# Side-chain replacements in a nanobody against a carrier domain-containing protein

The target is a carrier domain-containing protein, possibly a single domain of it: MASETLVHSADPVDQHLVTVLQGKFEVAPEDIRPAATLEDLGLDSLAAVELYVTLQEQWQVPLDDSEANIGLTVQQVRDTVHRLRADSAGQGGTA

The starting binder is a nanobody, numbered sequentially along its chain: QWQLVESGGGLVQAGGSLRLSCTASGFTLSLYAVGWYRQTAGNEREWVALILPSGSTQYADSVKGRFTISRDNAKNTVYLQMNSLKPEDTAVYYCTALARVRGRPTEYYWGQGTPVTVSS

Backbone model:
């Protein structure tokens, strides 16, 4: 349980997500676990929208603001960013 | 210059209704997420309701079924209809818009607040 935090992840999406949650939203790093909801982390609904906008800008992915809600888990957020990055690479690339 | 101005607050008896307005000047309000927050003395502000550019709405559990957020694009105004008011709803109500400008950090624009008092 306690060992599931993203704080030590080598994944760049996880590292950015931790930085934003700590810096903009003052979330304690030990609380940033895959199963935690944004509500569990103390975000309200407008903060969830702000998180999505921040992720859109950093990763240049088409996150949908209308899908931002406090019931999303950290796992769902990270998976969505990864999925959209993979989709964008396939559309914009030839490799 | 971008401004938000709240109005419609006042004194009302428990069980009563008020409609708050949040009118924007200098920008088109419907392009941004707009929220209502409330704050009592000595406490952190509490999120109440949100309307997105799409028209989708969200509410805090404490106000669901009693409060309705809506938008009139022609008047560049967002409303908070507050029904079945309780003394616990007593607060200063603030509206905010989350501005998103390409190449710049996101910013919150806040109104000055409109006080609401619900008496027993």
């Amino acid at each position: 349980m306690a060992s599931e935090t993203l704080v030590h992840s080598a994944d760049p999406v996880d590292q950015h997500l931790v930085t934003v949650l700590q810096g903009k939203f003052e979330v304690a790093p030990e609380d940033i676990r895959p199963a935690a909801t944004l509500e569990d982390l103390g975000l309200d609904s407008l903060a969830a929208v702000e998180l999505y906008v921040t992720l859109q800008e950093q990763w240049q992915v088409p996150l949908d603001d209308s899908e931002a809600n406090i019931g999303l888990t950290v796992q769902q957020v990270r998976d969505t960013v990864h999925r959209l990055r993979a989709d964008s690479a396939g559309q914009g690339g030839t490799a | 210059q971008w401004q938000l101005v709240e109005s419609g607050g006042g004194l009302v008896q428990a069980g009563g209704s008020l409609r708050l307005s949040c009118t924007a000047s200098g920008f088109t309000l419907s392009l941004y997420a707009v929220g209502w927050y409330r704050q009592t003395a000595g406490n952190e502000r509490e999120w109440v309701a949100l309307i997105l550019p799409s028209g989708s709405t969200q509410y805090a559990d404490s106000v669901k079924g009693r409060f309705t957020i809506s938008r009139d694009n022609a008047k560049n105004t967002v409303y908070l209809q507050m029904n079945s008011l309780k003394p616990e709803d007593t607060a200063v109500y603030y509206c905010t818009a989350l501005a998103r400008v390409r190449g710049r950090p996101t910013e919150y624009y806040w109104g000055q607040g409109t006080p609401v008092t619900v008496s027993s």

All structures and effects described here are computed predictions, and none has been measured.

## The surface around target L46 and V49

The first trial makes the replacement A33P in the binder's CDR1. With A33P introduced, the predicted affinity for the target rises. The alanine only grazes target L46 and V49, whereas the proline rests against V49, so its ring probably fills this nonpolar site better. Elsewhere, binder R100 leaves target V53 and Q56 for a salt bridge with E57. This variant becomes the parent sequence, on which further replacements are made.

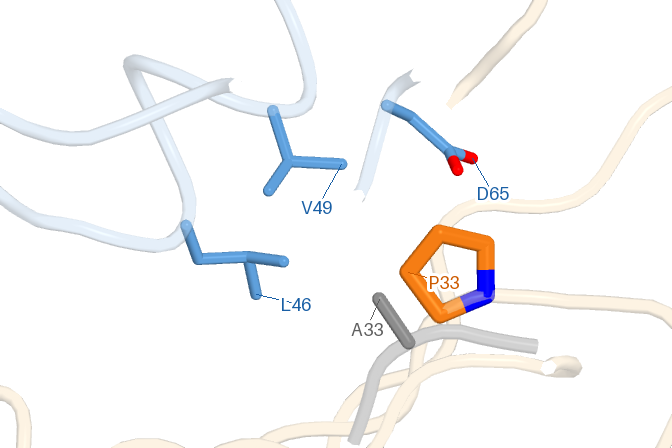
A33P beside target L46, V49 and D65, with the old side chain in gray, the new one in orange and target residues in blue. Here and below, any dashes link polar atoms that lie close in one sampled model; the text follows the consensus of the predictions, so the two can differ.

Introducing L31V into CDR1 leaves the predicted affinity essentially unchanged. Neither leucine nor valine makes a lasting contact with the target, which may be why the choice matters little. The parent sequence keeps L31.

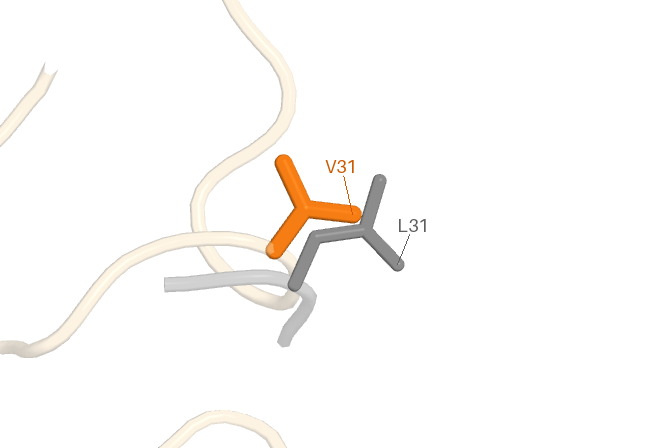
L31V, with no target residue near enough to be drawn.

When L50N is introduced into CDR2, the modelled complex is weaker. Leucine lies against target S45 and L46, but asparagine retains only the contact with L46. A polar amide is likely a poorer partner for this patch, and L50 stays.

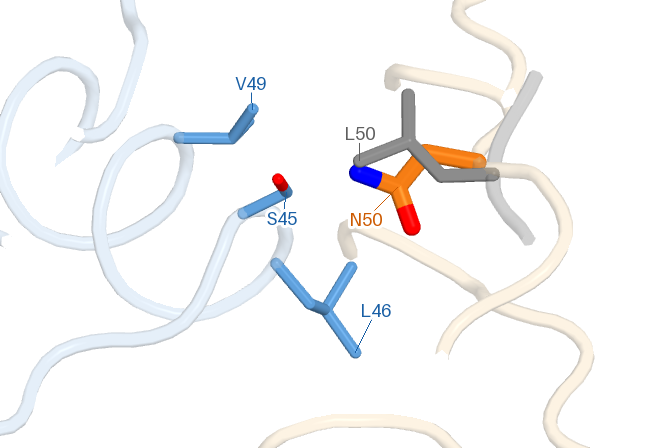
L50N with target S45, L46 and V49.

After L98I in CDR3, the binder is expected to show a large loss in affinity relative to the parent sequence. Leucine sits against target V49 and E50, while the isoleucine variant cannot be placed reliably on the target. Since the two are isomers, shape is the likely cause: isoleucine branches closer to the backbone. L98 is retained.

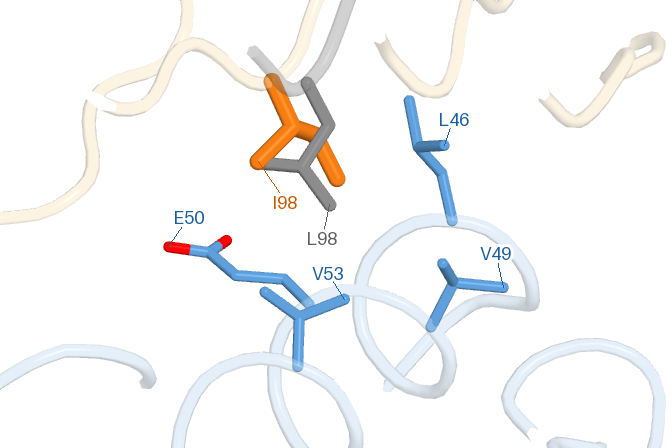
L98I with target L46, V49, E50 and V53.

With T96F introduced at the base of CDR3, the computed affinity falls sharply. Threonine just brushes target L46, and with phenylalanine no dependable binding arrangement emerges. There may be no room for an aromatic ring here, and the replacement is dropped.

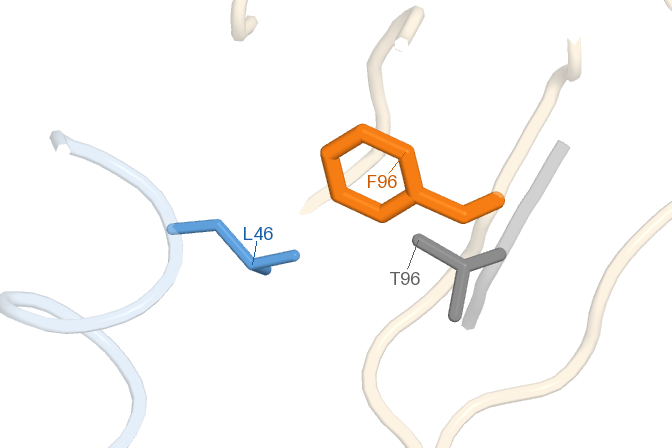
T96F with target L46.

## The target helix at V53 and E57

The next trial combines two CDR3 replacements, R100N/V101R. Introducing them increases the predicted affinity. Binder R100 forms a salt bridge with target E57, whereas the shorter N100 lies against V53. Position 101 has no persistent contact before or after. Meanwhile, binder T106 exchanges its hydrogen bond to target E57 for bonds to K24 and E50. The loop may be settling more comfortably on the helix, although neither replacement can be credited alone. Both enter the parent sequence.

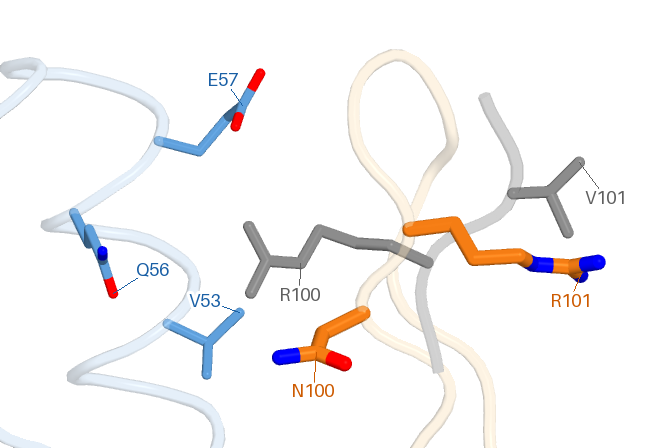
R100N/V101R with target V53, Q56 and E57.

## CDR2 and its neighbors

When P33A/L50I is introduced, spanning CDR1 and CDR2, the predicted complex is far weaker. In the parent sequence, P33 meets target V49, and L50 meets target S45 and L46. The variant has no well-defined position on the target. Removing the proline reverses an earlier gain and isoleucine may fit poorly, but their effects cannot be separated. Neither replacement is kept.

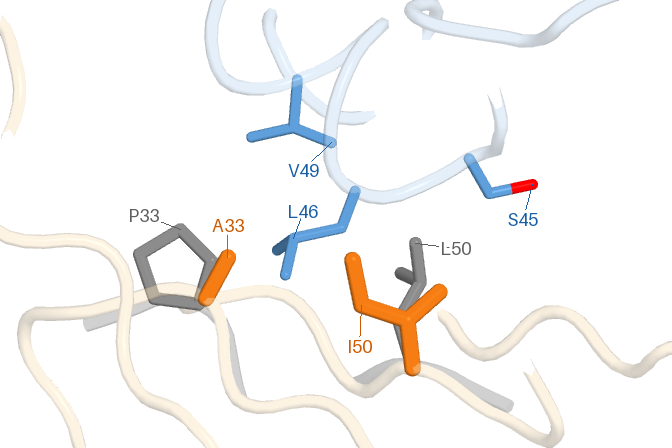
P33A/L50I with target S45, L46 and V49.

After L52G in CDR2, the binder shows about the same predicted affinity as the parent sequence. Leucine covers target V49, D65 and S66, while glycine only skims V49 and D65. The binder shifts, bringing its P33 against target L46 and E50 and its L50 against V49, while framework residues Y37 and W47 lose packing against target D44. These changes plausibly cancel, and L52 remains.

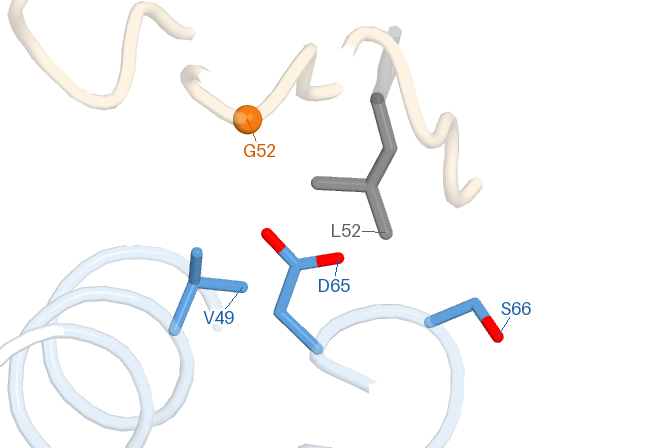
L52G with target V49, D65 and S66.

With L50Y introduced, the predicted affinity falls. Tyrosine keeps the leucine's contacts with target S45 and L46 and adds V49, but the binder moves. Although its N100 gains hydrogen bonds to target K24 and E50, its P33 loses target V49, W47 loses target D44 and L52 loses target S66. The larger ring seems to gain contact at its neighbors' expense, and it is not carried forward.

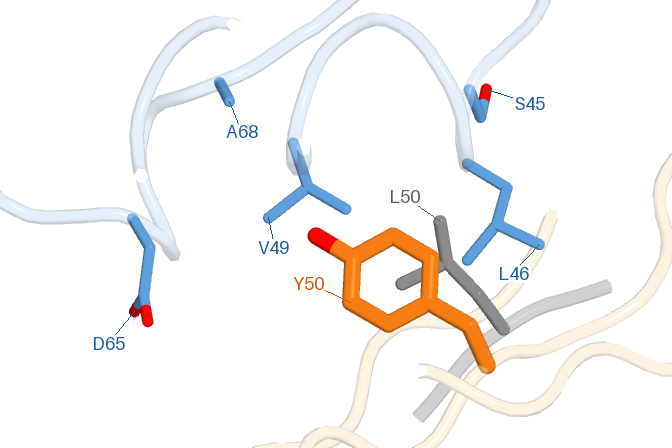
L50Y with target S45, L46, V49, D65 and A68.

## CDR3 near target K24 and E50

Introducing T106P into CDR3 greatly decreases the predicted affinity. Proline still touches target E50, but the threonine's hydrogen bonds to K24 and E50 disappear, and binder L50 loses contact with target L46. Proline has neither a hydroxyl nor a backbone NH, and its ring may also distort the loop. T106 stays.

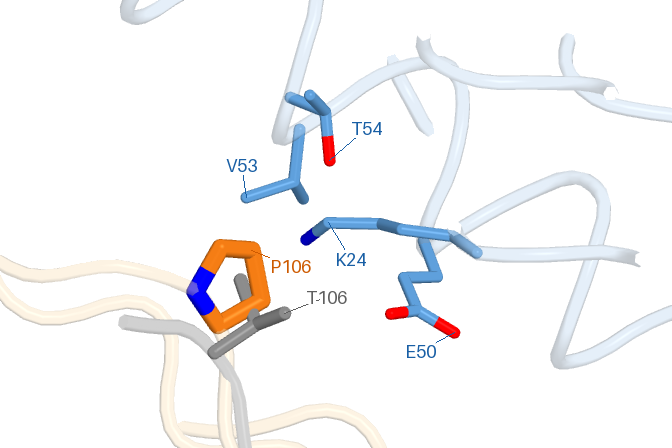
T106P with target K24, E50, V53 and T54.

When N100G is introduced, the modelled complex is much weaker. Glycine gives up the asparagine's packing against target V53, and binder T106 switches from target K24 and E50 back to E57. Lost packing and a more flexible loop could both contribute. The parent sequence keeps N100.

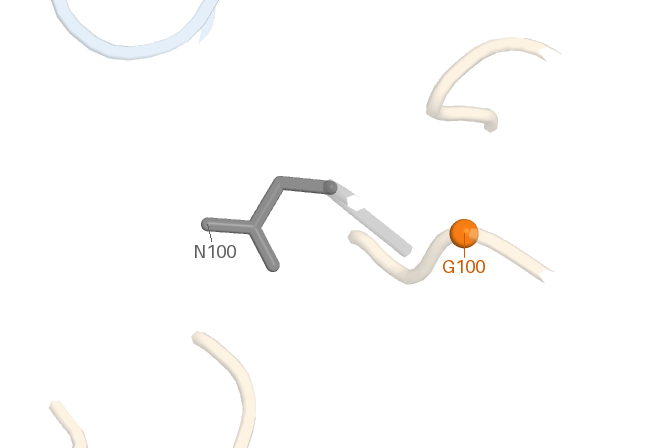
N100G, with the old binder laid onto the new pose and no target residue close enough to be drawn.

## CDR2 near target D65 to A68

After L52D, the binder is expected to lose much of its affinity. The leucine's contacts with target V49, D65 and S66 give way to an uncertain placement of the whole binder. Because glycine is tolerated here, loss of bulk is an unlikely explanation. More probably, a carboxylate is unwelcome near the target's nonpolar V49 and acidic D65. L52 is retained.

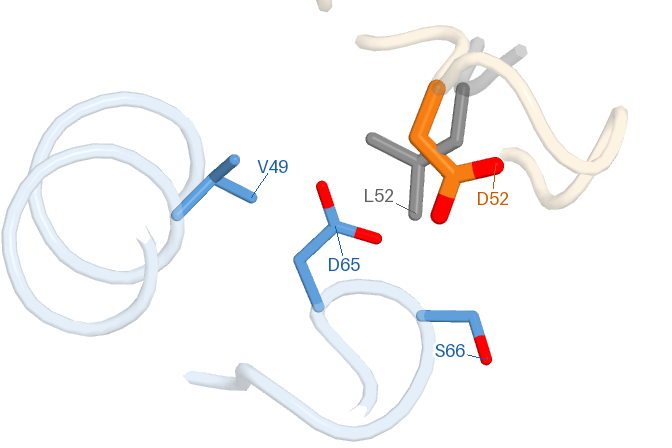
L52D with target V49, D65 and S66.

With Q58S introduced into CDR2, the computed affinity drops steeply. Glutamine forms hydrogen bonds to target S45 and the backbone of A68, whereas the serine variant yields no trustworthy complex. Serine is also polar, but presumably too short to bridge these partners. Q58 remains.

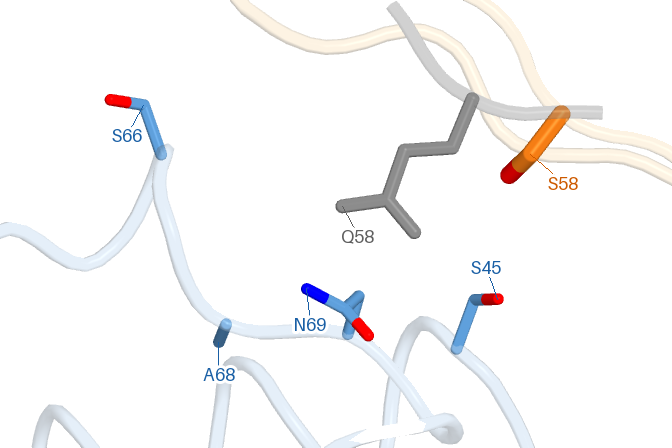
Q58S with target S45, S66, A68 and N69.

## The helix face at target L46 and E50

Introducing Y108W into CDR3 decreases the predicted affinity. Both rings lie against target L46 and E50 and form a hydrogen bond to E50, so the local contacts do not explain the loss. Binder T106 does move from target K24 and E50 to V53 and E57, but the significance of this is unclear. Tryptophan is not adopted.

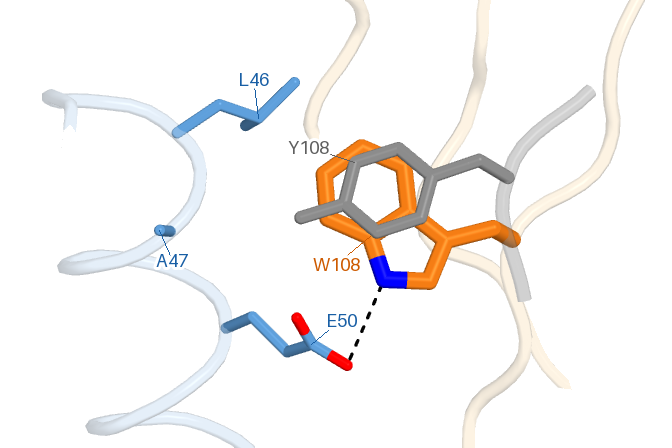
Y108W with target L46, A47 and E50.

When Y108R is introduced, the predicted complex is tighter. Arginine preserves the packing against target L46 and E50 and turns the hydrogen bond with E50 into a salt bridge. Its long aliphatic stem and positive tip appear to suit a leucine beside a glutamate. Binder Q58 loses its bond to target A68, and binder T106 again leaves target K24 for V53 and E57, so that movement need not be harmful in itself. R108 joins the parent sequence.

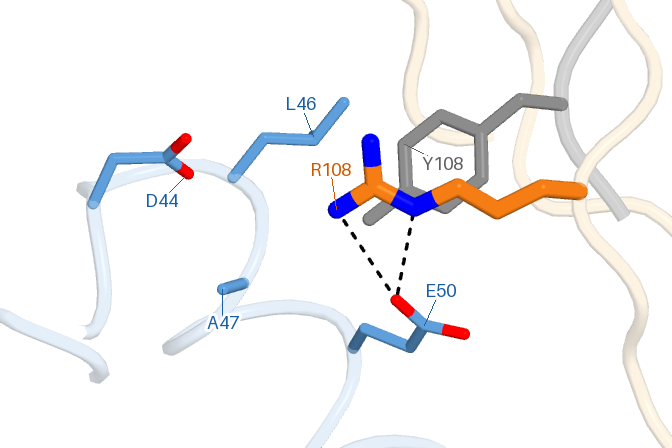
Y108R with target D44, L46, A47 and E50.

After G35T in CDR1, the binder shows a large predicted loss in affinity relative to the parent sequence. Glycine makes only glancing contact with target L46, and the threonine variant has no reliable placement. A branched side chain may occupy space that target L46 needs. G35 is kept.

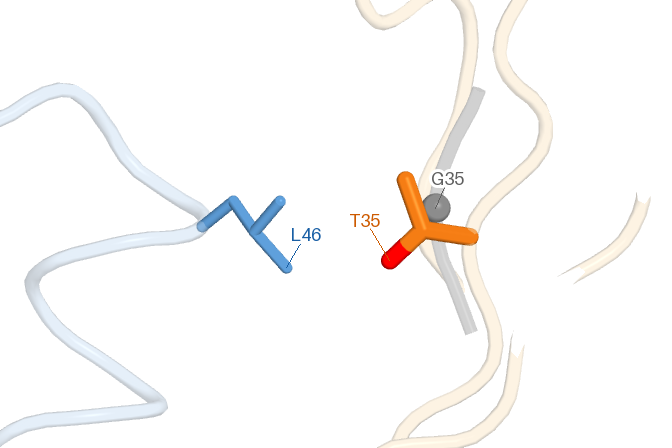
G35T with target L46.

## The interface as a whole

The best variant in the series carries A33P/R100N/V101R/Y108R. Its interface is modelled with confidence, and its predicted binding is far stronger than that of the starting binder.

Its sequence is: QWQLVESGGGLVQAGGSLRLSCTASGFTLSLYPVGWYRQTAGNEREWVALILPSGSTQYADSVKGRFTISRDNAKNTVYLQMNSLKPEDTAVYYCTALANRRGRPTERYWGQGTPVTVSS

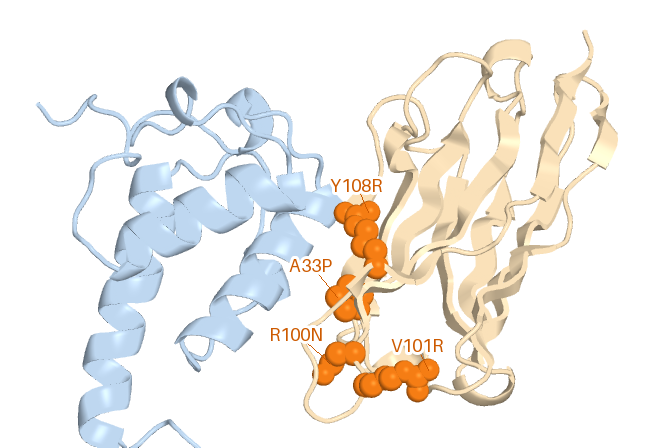
The whole final complex, with the target in pale blue, the binder in pale orange and side chains that differ from the start as orange spheres.

The predictions favor a binder that fits closely around target L46 and V49, using proline at 33 and leucines at 50 and 98. Binder L52 adds packing, although glycine serves about as well. Around this nonpolar center, framework Y37 and W47 meet target D44, and a long polar side chain, Q58, reaches target S45. In CDR3, the predictions favor a positive charge at 108 opposite target E50, a hydrogen-bonding residue such as threonine at 106, and the pairing of N100 with R101.

They disfavor added bulk at binder positions 35 and 96, a polar or aromatic residue at 50, branching near the backbone at 98, negative charge at 52 and a short side chain at 58. Glycine at 100, proline at 106 and tryptophan at 108 are also predicted to weaken binding.